Tuning a minibinder against the Lj965 prophage protein

The surface of the Lj965 prophage protein considered here takes in its N-terminal tail, the helix that follows, and a neighbouring group of strands and loops. It mixes aromatic and aliphatic side chains with charged ones.

Target sequence: MTTIIGFEEYFSKIERKNCMRLIPVKQATTLLKRICNDKSKYREIKLLTAKKGRSITVKNNGIELTLIENGYLHFSKNYSLKEISTCRHAVQAAFRKEFPRSNRAYLMTVLE

The binder was a miniprotein of 78 residues arranged in four helices.

Starting sequence: NNKEEANRYFQKVLKAKDKREFKRNLIKFLRAMGASEKIVEEKRKMMEEAIRDGASWEVLNFIFQEALQEVMKEKRKQ

Modelled complex:
Amino acid sequence: MTTIIGFEEYFSKIERKNCMRLIPVKQATTLLKRICNDKSKYREIKLLTAKKGRSITVKNNGIELTLIENGYLHFSKNYSLKEISTCRHAVQAAFRKEFPRSNRAYLMTVLE
Amino acid sequence: NNKEEANRYFQKVLKAKDKREFKRNLIKFLRAMGASEKIVEEKRKMMEEAIRDGASWEVLNFIFQEALQEVMKEKRKQ
């Protein structure tokens, strides 16, 4: 039986500002809108359903927005941040699809 | 010594076979690290609520990562 790694090495490999909170869906929709522009302070938002393991992930690198769905749909697609309305529509549609009856979602954020 | 004890519980967290074992060993790990009662109680409540709600292992692992980050940050400021 091999020890994988100690807690200090594990800690050094965690993204610096991982944060998880259970939030109302209304707050999640607001955050999803905010990540869809080039001035967003968020680099990555991941939302998970509490019980079903469905998720969407939105990554913002300042030029493109990456939308990853893992639930009823399984795909990754890039959108140009020059087309903010398209980004917001895609992200909101994905959220409605994967969270149709949710009142709360687990939020994970990565900040710079 | 506390560092060896903390690593033993850390390994038990990583190797846990069920969610209740995961929670128990996370709490023991935090106590072995000397985490403040604020951190320990907060994470115990978060884990208990998540397990009761049937949260996936991905959710539990993120709570664990957050707990580790908080105890390491707390130790650095002391």

All structures and outcomes described here were computed, and none was measured in an experiment. Each step made one or more swaps in the best design so far, and they were carried forward only if predicted binding improved. The starting design could not be placed on the target with confidence, so it offered no dependable contacts to reason from.

1. L14S, in the binder's first helix, drew a predicted call of no real difference. A branched hydrophobic side chain gave way to a small hydroxyl-bearing one. Neither version had a reliable position on the target, so the tie said little about the leucine's value at an interface. Leucine stayed.

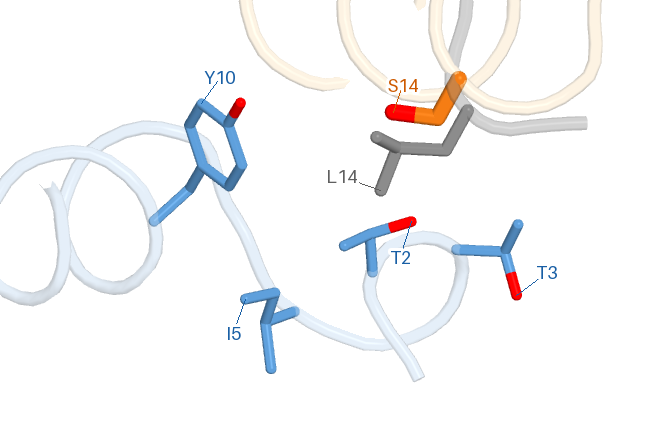
Binder swap L14S, with the old side chain in gray, the new one in orange, and target residues T2, T3, I5 and Y10 in blue. The close-ups each come from a single predicted structure, whose polar contacts are dashed; the description keeps to bonds found in a majority of the models.

2. The F22M/K43L/Q65D/V71A variant, modelled with the target, was seemingly a weaker binder. It removed a ring from helix 2 and a positive charge from helix 3, while helix 4 gained an acid and lost some hydrophobic bulk. With placement still uncertain, no single swap could be blamed, and all were dropped.

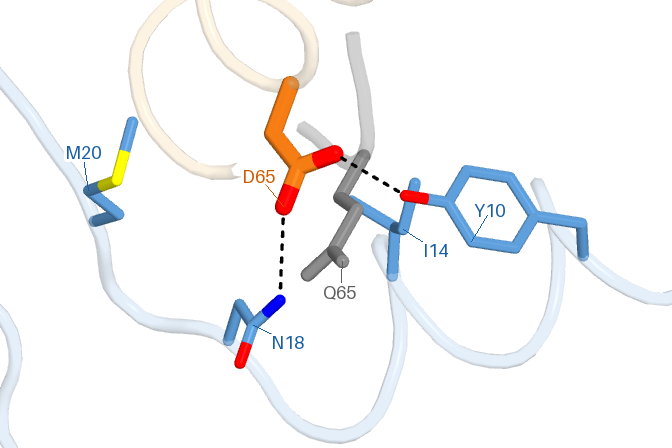
Binder swap Q65D, with target Y10, I14, N18 and M20.

3. In silico, the M33Q/Q65M variant's affinity declined relative to the best design so far. Helix 2 traded methionine for a polar amide, and helix 4 made the reverse trade. There were no trustworthy contacts to explain the decline, and the pair was discarded.

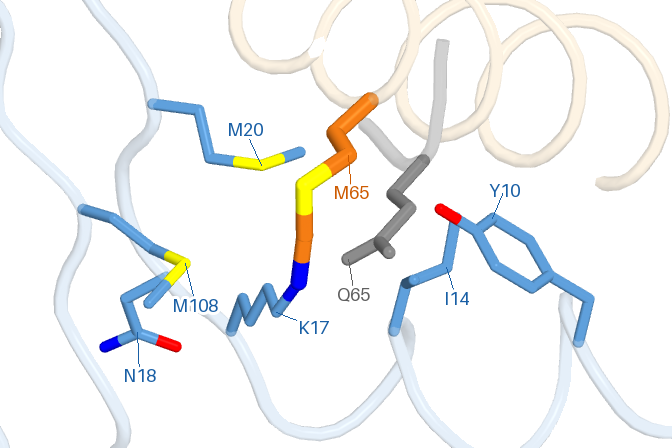
Binder swap Q65M, with target residues including Y10, I14 and M20.

4. For E58D in helix 4, the computed verdict was that binding worsened. Aspartate kept the negative charge but held it closer to the backbone. Reach may have mattered, although no partner could be identified without a settled pose. Glutamate was retained.

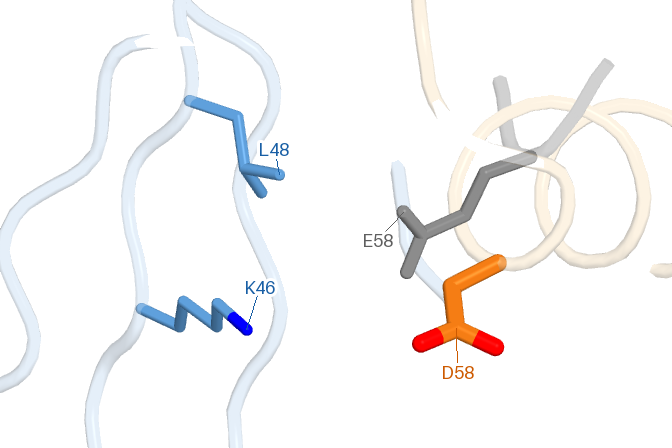
Binder swap E58D, with target K46 and L48.

5. Carrying F64W, the binder was expected to attach less firmly. This helix 4 position stayed aromatic but grew larger. The indole may have been harder to accommodate, though the uncertain complex could not show this, and the swap was left behind.

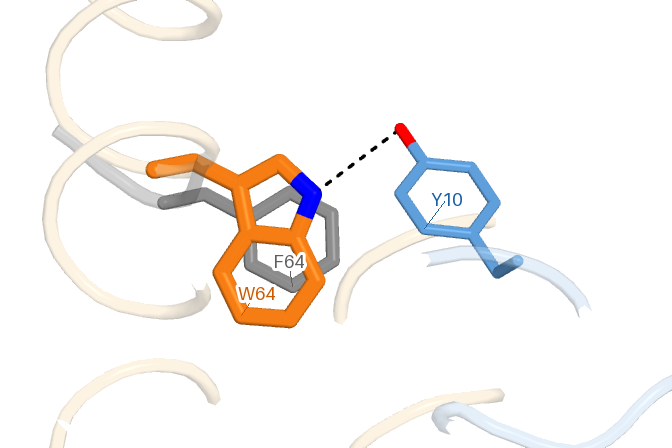
Binder swap F64W, with target Y10.

6. When F10Y was made in the binder's first helix, predicted binding went down. Tyrosine added only a hydroxyl, a group that can be costly to bury without a hydrogen-bond partner. That explanation remained a guess because neither version docked convincingly. Phenylalanine stayed.

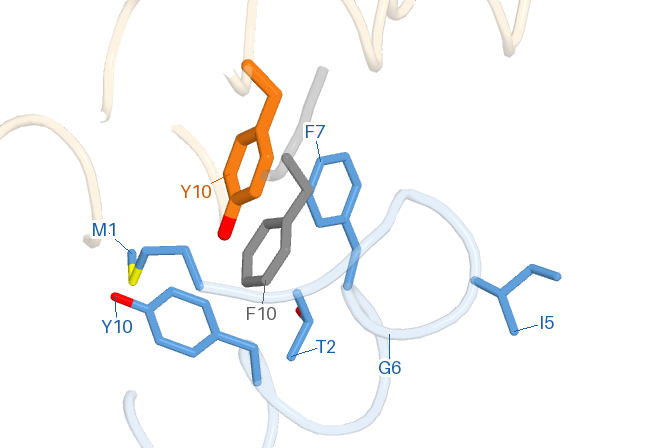
Binder swap F10Y, with target residues including G6, F7 and Y10.

7. On F10N/I63M, the predicted call was worse. The same helix 1 ring became a small amide, and a branched side chain in helix 4 became flexible methionine. Both replacements tried for binder F10 added polarity, hinting at a need for a nonpolar ring, but I63M could also have caused this loss. Neither swap was kept.

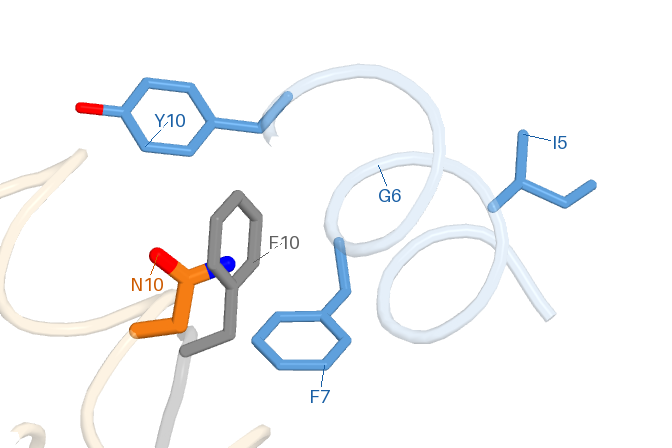
Binder swap F10N, with target I5, G6, F7 and Y10.

8. Modelled in complex, the I63V variant appeared to be a weaker binder. Valine trimmed one carbon from this helix 4 side chain, perhaps loosening hydrophobic packing, though no reliable pose supported that idea. Isoleucine remained.

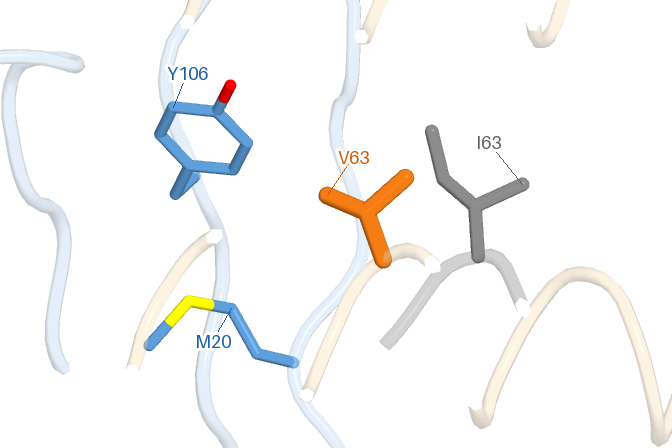
Binder swap I63V, with target M20 and Y106.

9. The V59I/Q65W variant's computed affinity fell below that of the best design so far. Both swaps added hydrophobic bulk to helix 4, yet the binder still found no definite seat on the target. The cause was unresolved, and the starting sequence stood.

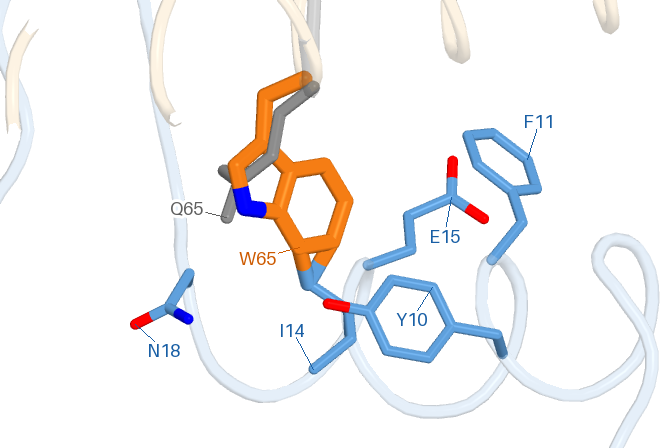
Binder swap Q65W, with the old binder laid onto the new pose, and target Y10, F11, I14, E15 and N18.

10. For D53E/E66M, the predicted verdict was greatly improved binding, and the complex now had a confident pose. In helix 4, binder M66 lay against target M20, R21 and Y106, whereas binder E53 in helix 3 only grazed target K51. Replacing an acid with a pliable nonpolar chain plausibly let the helix settle onto the target's methionine and tyrosine without burying a charge. Neither swap was tested alone, however, so the credit belonged to the pair, and both were carried forward.

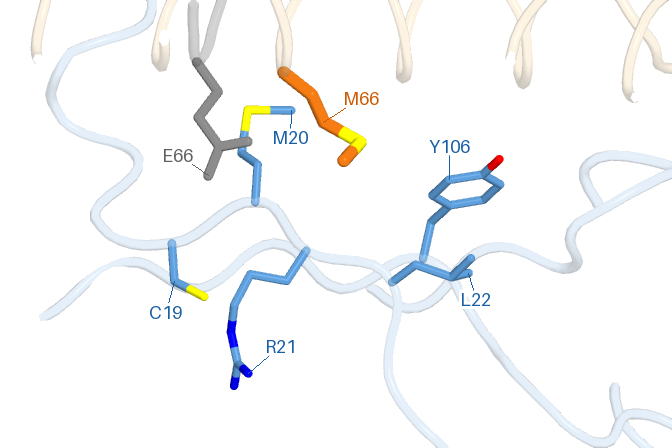
Binder swap E66M, with target C19, M20, R21, L22 and Y106.

11. With L68N/Q69E in helix 4, the binder was predicted to hold far less firmly. Binder L68 had rested on target Y10 and F11, and binder Q69 on target F11 and M20. After the swaps, the pose was no longer dependable. An amide in place of leucine and an acid in place of glutamine probably suited this hydrophobic patch poorly, though their effects could not be separated. Both were rejected.

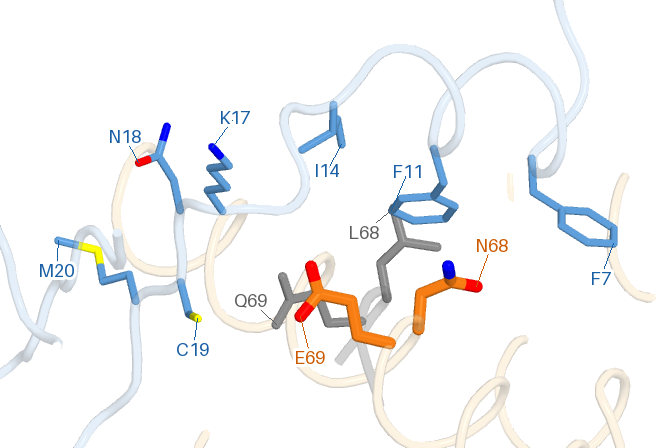
Binder swaps L68N/Q69E, with target residues including F7, F11, I14 and M20.

12. Making Q65N in helix 4 sent predicted binding up. Glutamine had hydrogen-bonded to target Y10 and touched target I14 and M20. Asparagine kept the bond and the M20 contact, and leaned on Y10 in place of I14. The shorter neutral amide may have fitted more snugly beside the tyrosine. Aspartate, methionine and tryptophan had been tried here only alongside other swaps and without a settled pose, so they offered no clean comparison. Q65N was adopted.

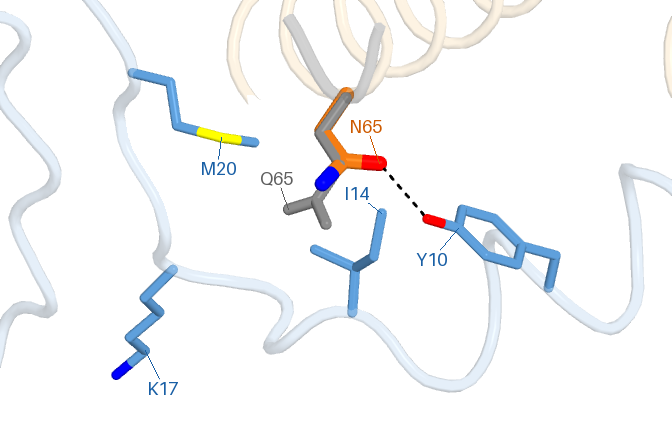
Binder swap Q65N, with target Y10, I14, K17 and M20.

13. K73R, late in helix 4, received a computed call of about the same. Lysine had made no lasting contact with the target, while arginine hydrogen-bonded to the backbone of target N18. Such a bond may do little more than replace one to water, which could explain the tie. Lysine stayed.

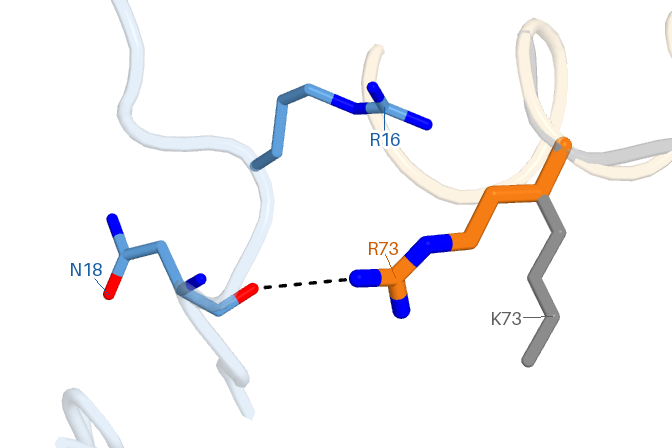
Binder swap K73R, with target R16 and N18.

14. The Q11N/K15Q/F22K/E70R variant looked like a stronger binder in the modelled complex. In helix 1, binder Q11 had touched target I4 and bonded to the backbone of target I5. Its replacement, N11, bonded to the backbone of both and lay against target T3. Binder K15 had only brushed target I4, whereas Q15 nestled against target M1 and I4. Binder positions 22 and 70 had no persistent target contact before or after.

Elsewhere, binder S56 gained a hydrogen bond to the backbone of target K51, while binder E58 lost its salt bridge to target K46 and binder F64 lost contact with target Y10. A closer grip on the target's tail was a plausible reason for the gain, since amides pair well with exposed backbone, but no swap was isolated. All four were carried forward.

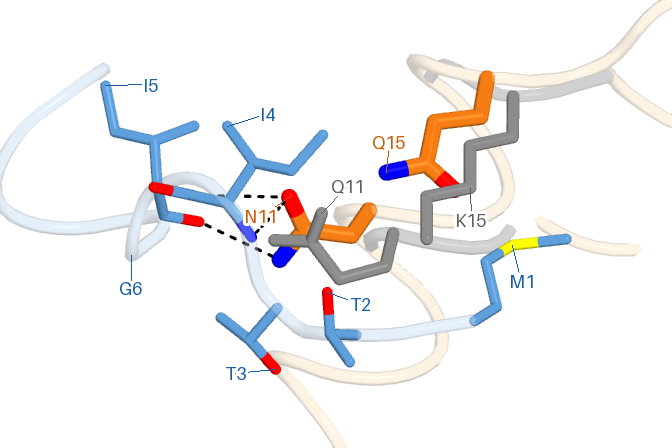
Binder swaps Q11N/K15Q, with target M1 through G6.

15. In silico, the N2A/Q69M variant's affinity was on par with the best design so far. Binder position 2, in a loop, made no stable target contact either way. Binder Q69 had touched target F11 and bonded to the backbone of target M20. Methionine gave up that bond but spread across target F11, I14 and K17, so added packing may have offset the loss. Neither swap was kept.

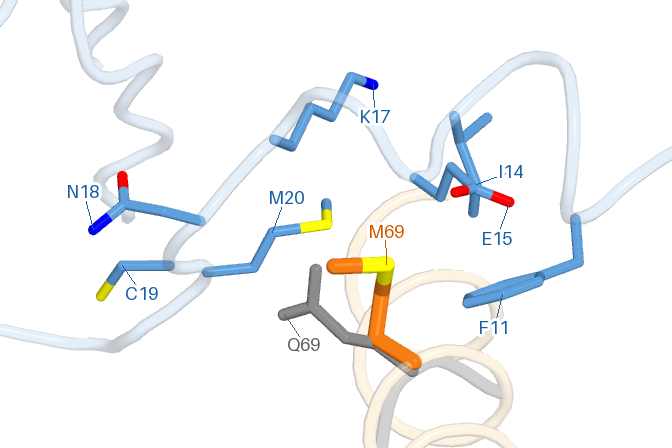
Binder swap Q69M, with target residues including F11, I14, K17 and M20.

16. Carrying K12R/Q69N/M72K/K73A, the binder was expected to attach far less firmly, and its placement became uncertain. Binder K12 in helix 1 had merely skimmed target M1. In helix 4, Q69 had engaged target F11 and M20, M72 had covered target F7 and F11, and K73 had by now bonded to the backbone of target N18. Putting a charged lysine against the target's phenylalanines was one likely cost, but shortening binder residues 69 and 73 could also have contributed. The set was discarded.

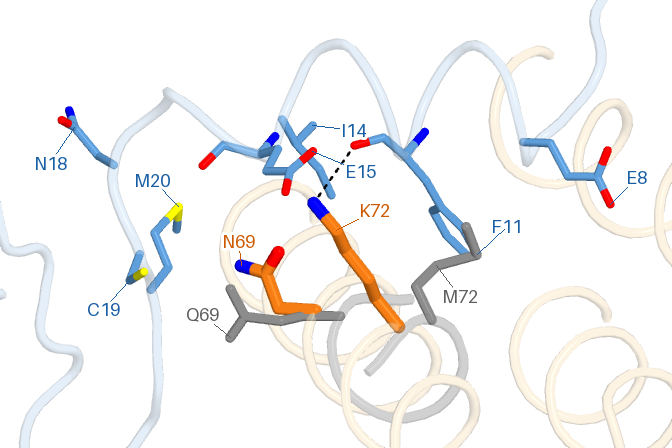
Binder swaps Q69N/M72K, with target residues including F11, I14, E15 and M20.

17. For N7P/F62W, the computed verdict was that binding worsened greatly, with no credible pose remaining. Binder N7 had touched target F7 and bonded to its backbone, while binder F62 in helix 4 had sat among target M20, L48, Y106 and M108. Proline removed the bonding amide and may have distorted helix 1, and tryptophan may have overfilled the hydrophobic site. Either could have accounted for the loss, and both were dropped.

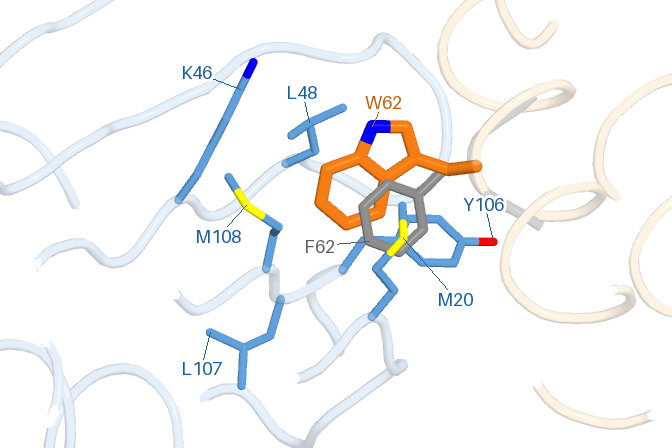
Binder swap F62W, with target residues including M20, L48, Y106 and M108.

The best design overall came from step 14 and carried Q11N/K15Q/F22K/D53E/Q65N/E66M/E70R. It was predicted to bind far better than the start, with a confidently modelled interface.

Final sequence: NNKEEANRYFNKVLQAKDKREKKRNLIKFLRAMGASEKIVEEKRKMMEEAIREGASWEVLNFIFNMALQRVMKEKRKQ

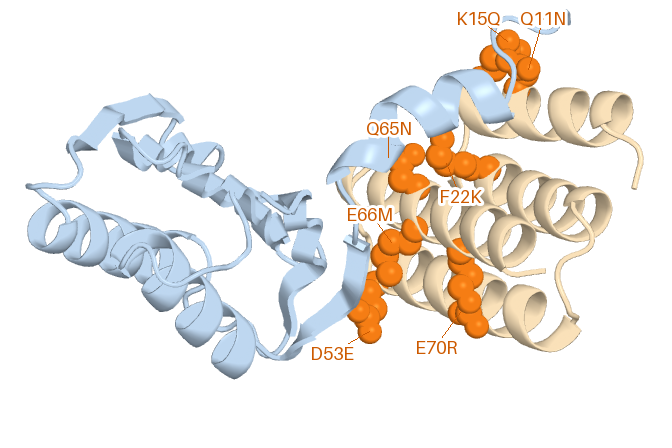
The whole final complex, with the target in pale blue, the binder in pale orange, and side chains that differ from the start as orange spheres.

Against this target, the predictions favored a largely hydrophobic face on helix 4. Binder V59, F62, I63 and M66 covered the strand surface around target M20, L48 and Y106, while binder L68 and M72 met the rings of target F7, Y10 and F11. Binder F10, L14, F29 and M33 added nonpolar cover over target F7 or Y10.

Neutral amides were favored where hydrogen-bond partners were available: binder N65 at target Y10, and binder N7 and N11 along the target's N-terminal backbone, with Q15 packed alongside. Binder position 69 appeared to accept glutamine or methionine. At the edges, binder S56 bonded to the backbone of target K51 and K52, and binder K3 and R76 formed salt bridges with target E8 and E15, respectively.

The predictions argued against small polar or charged replacements at binder positions 68, 69 and 72, proline at 7 and a larger ring at 62, although each warning came from combined swaps. An extra hydrogen bond at the rim, as with K73R, was not enough to raise predicted affinity.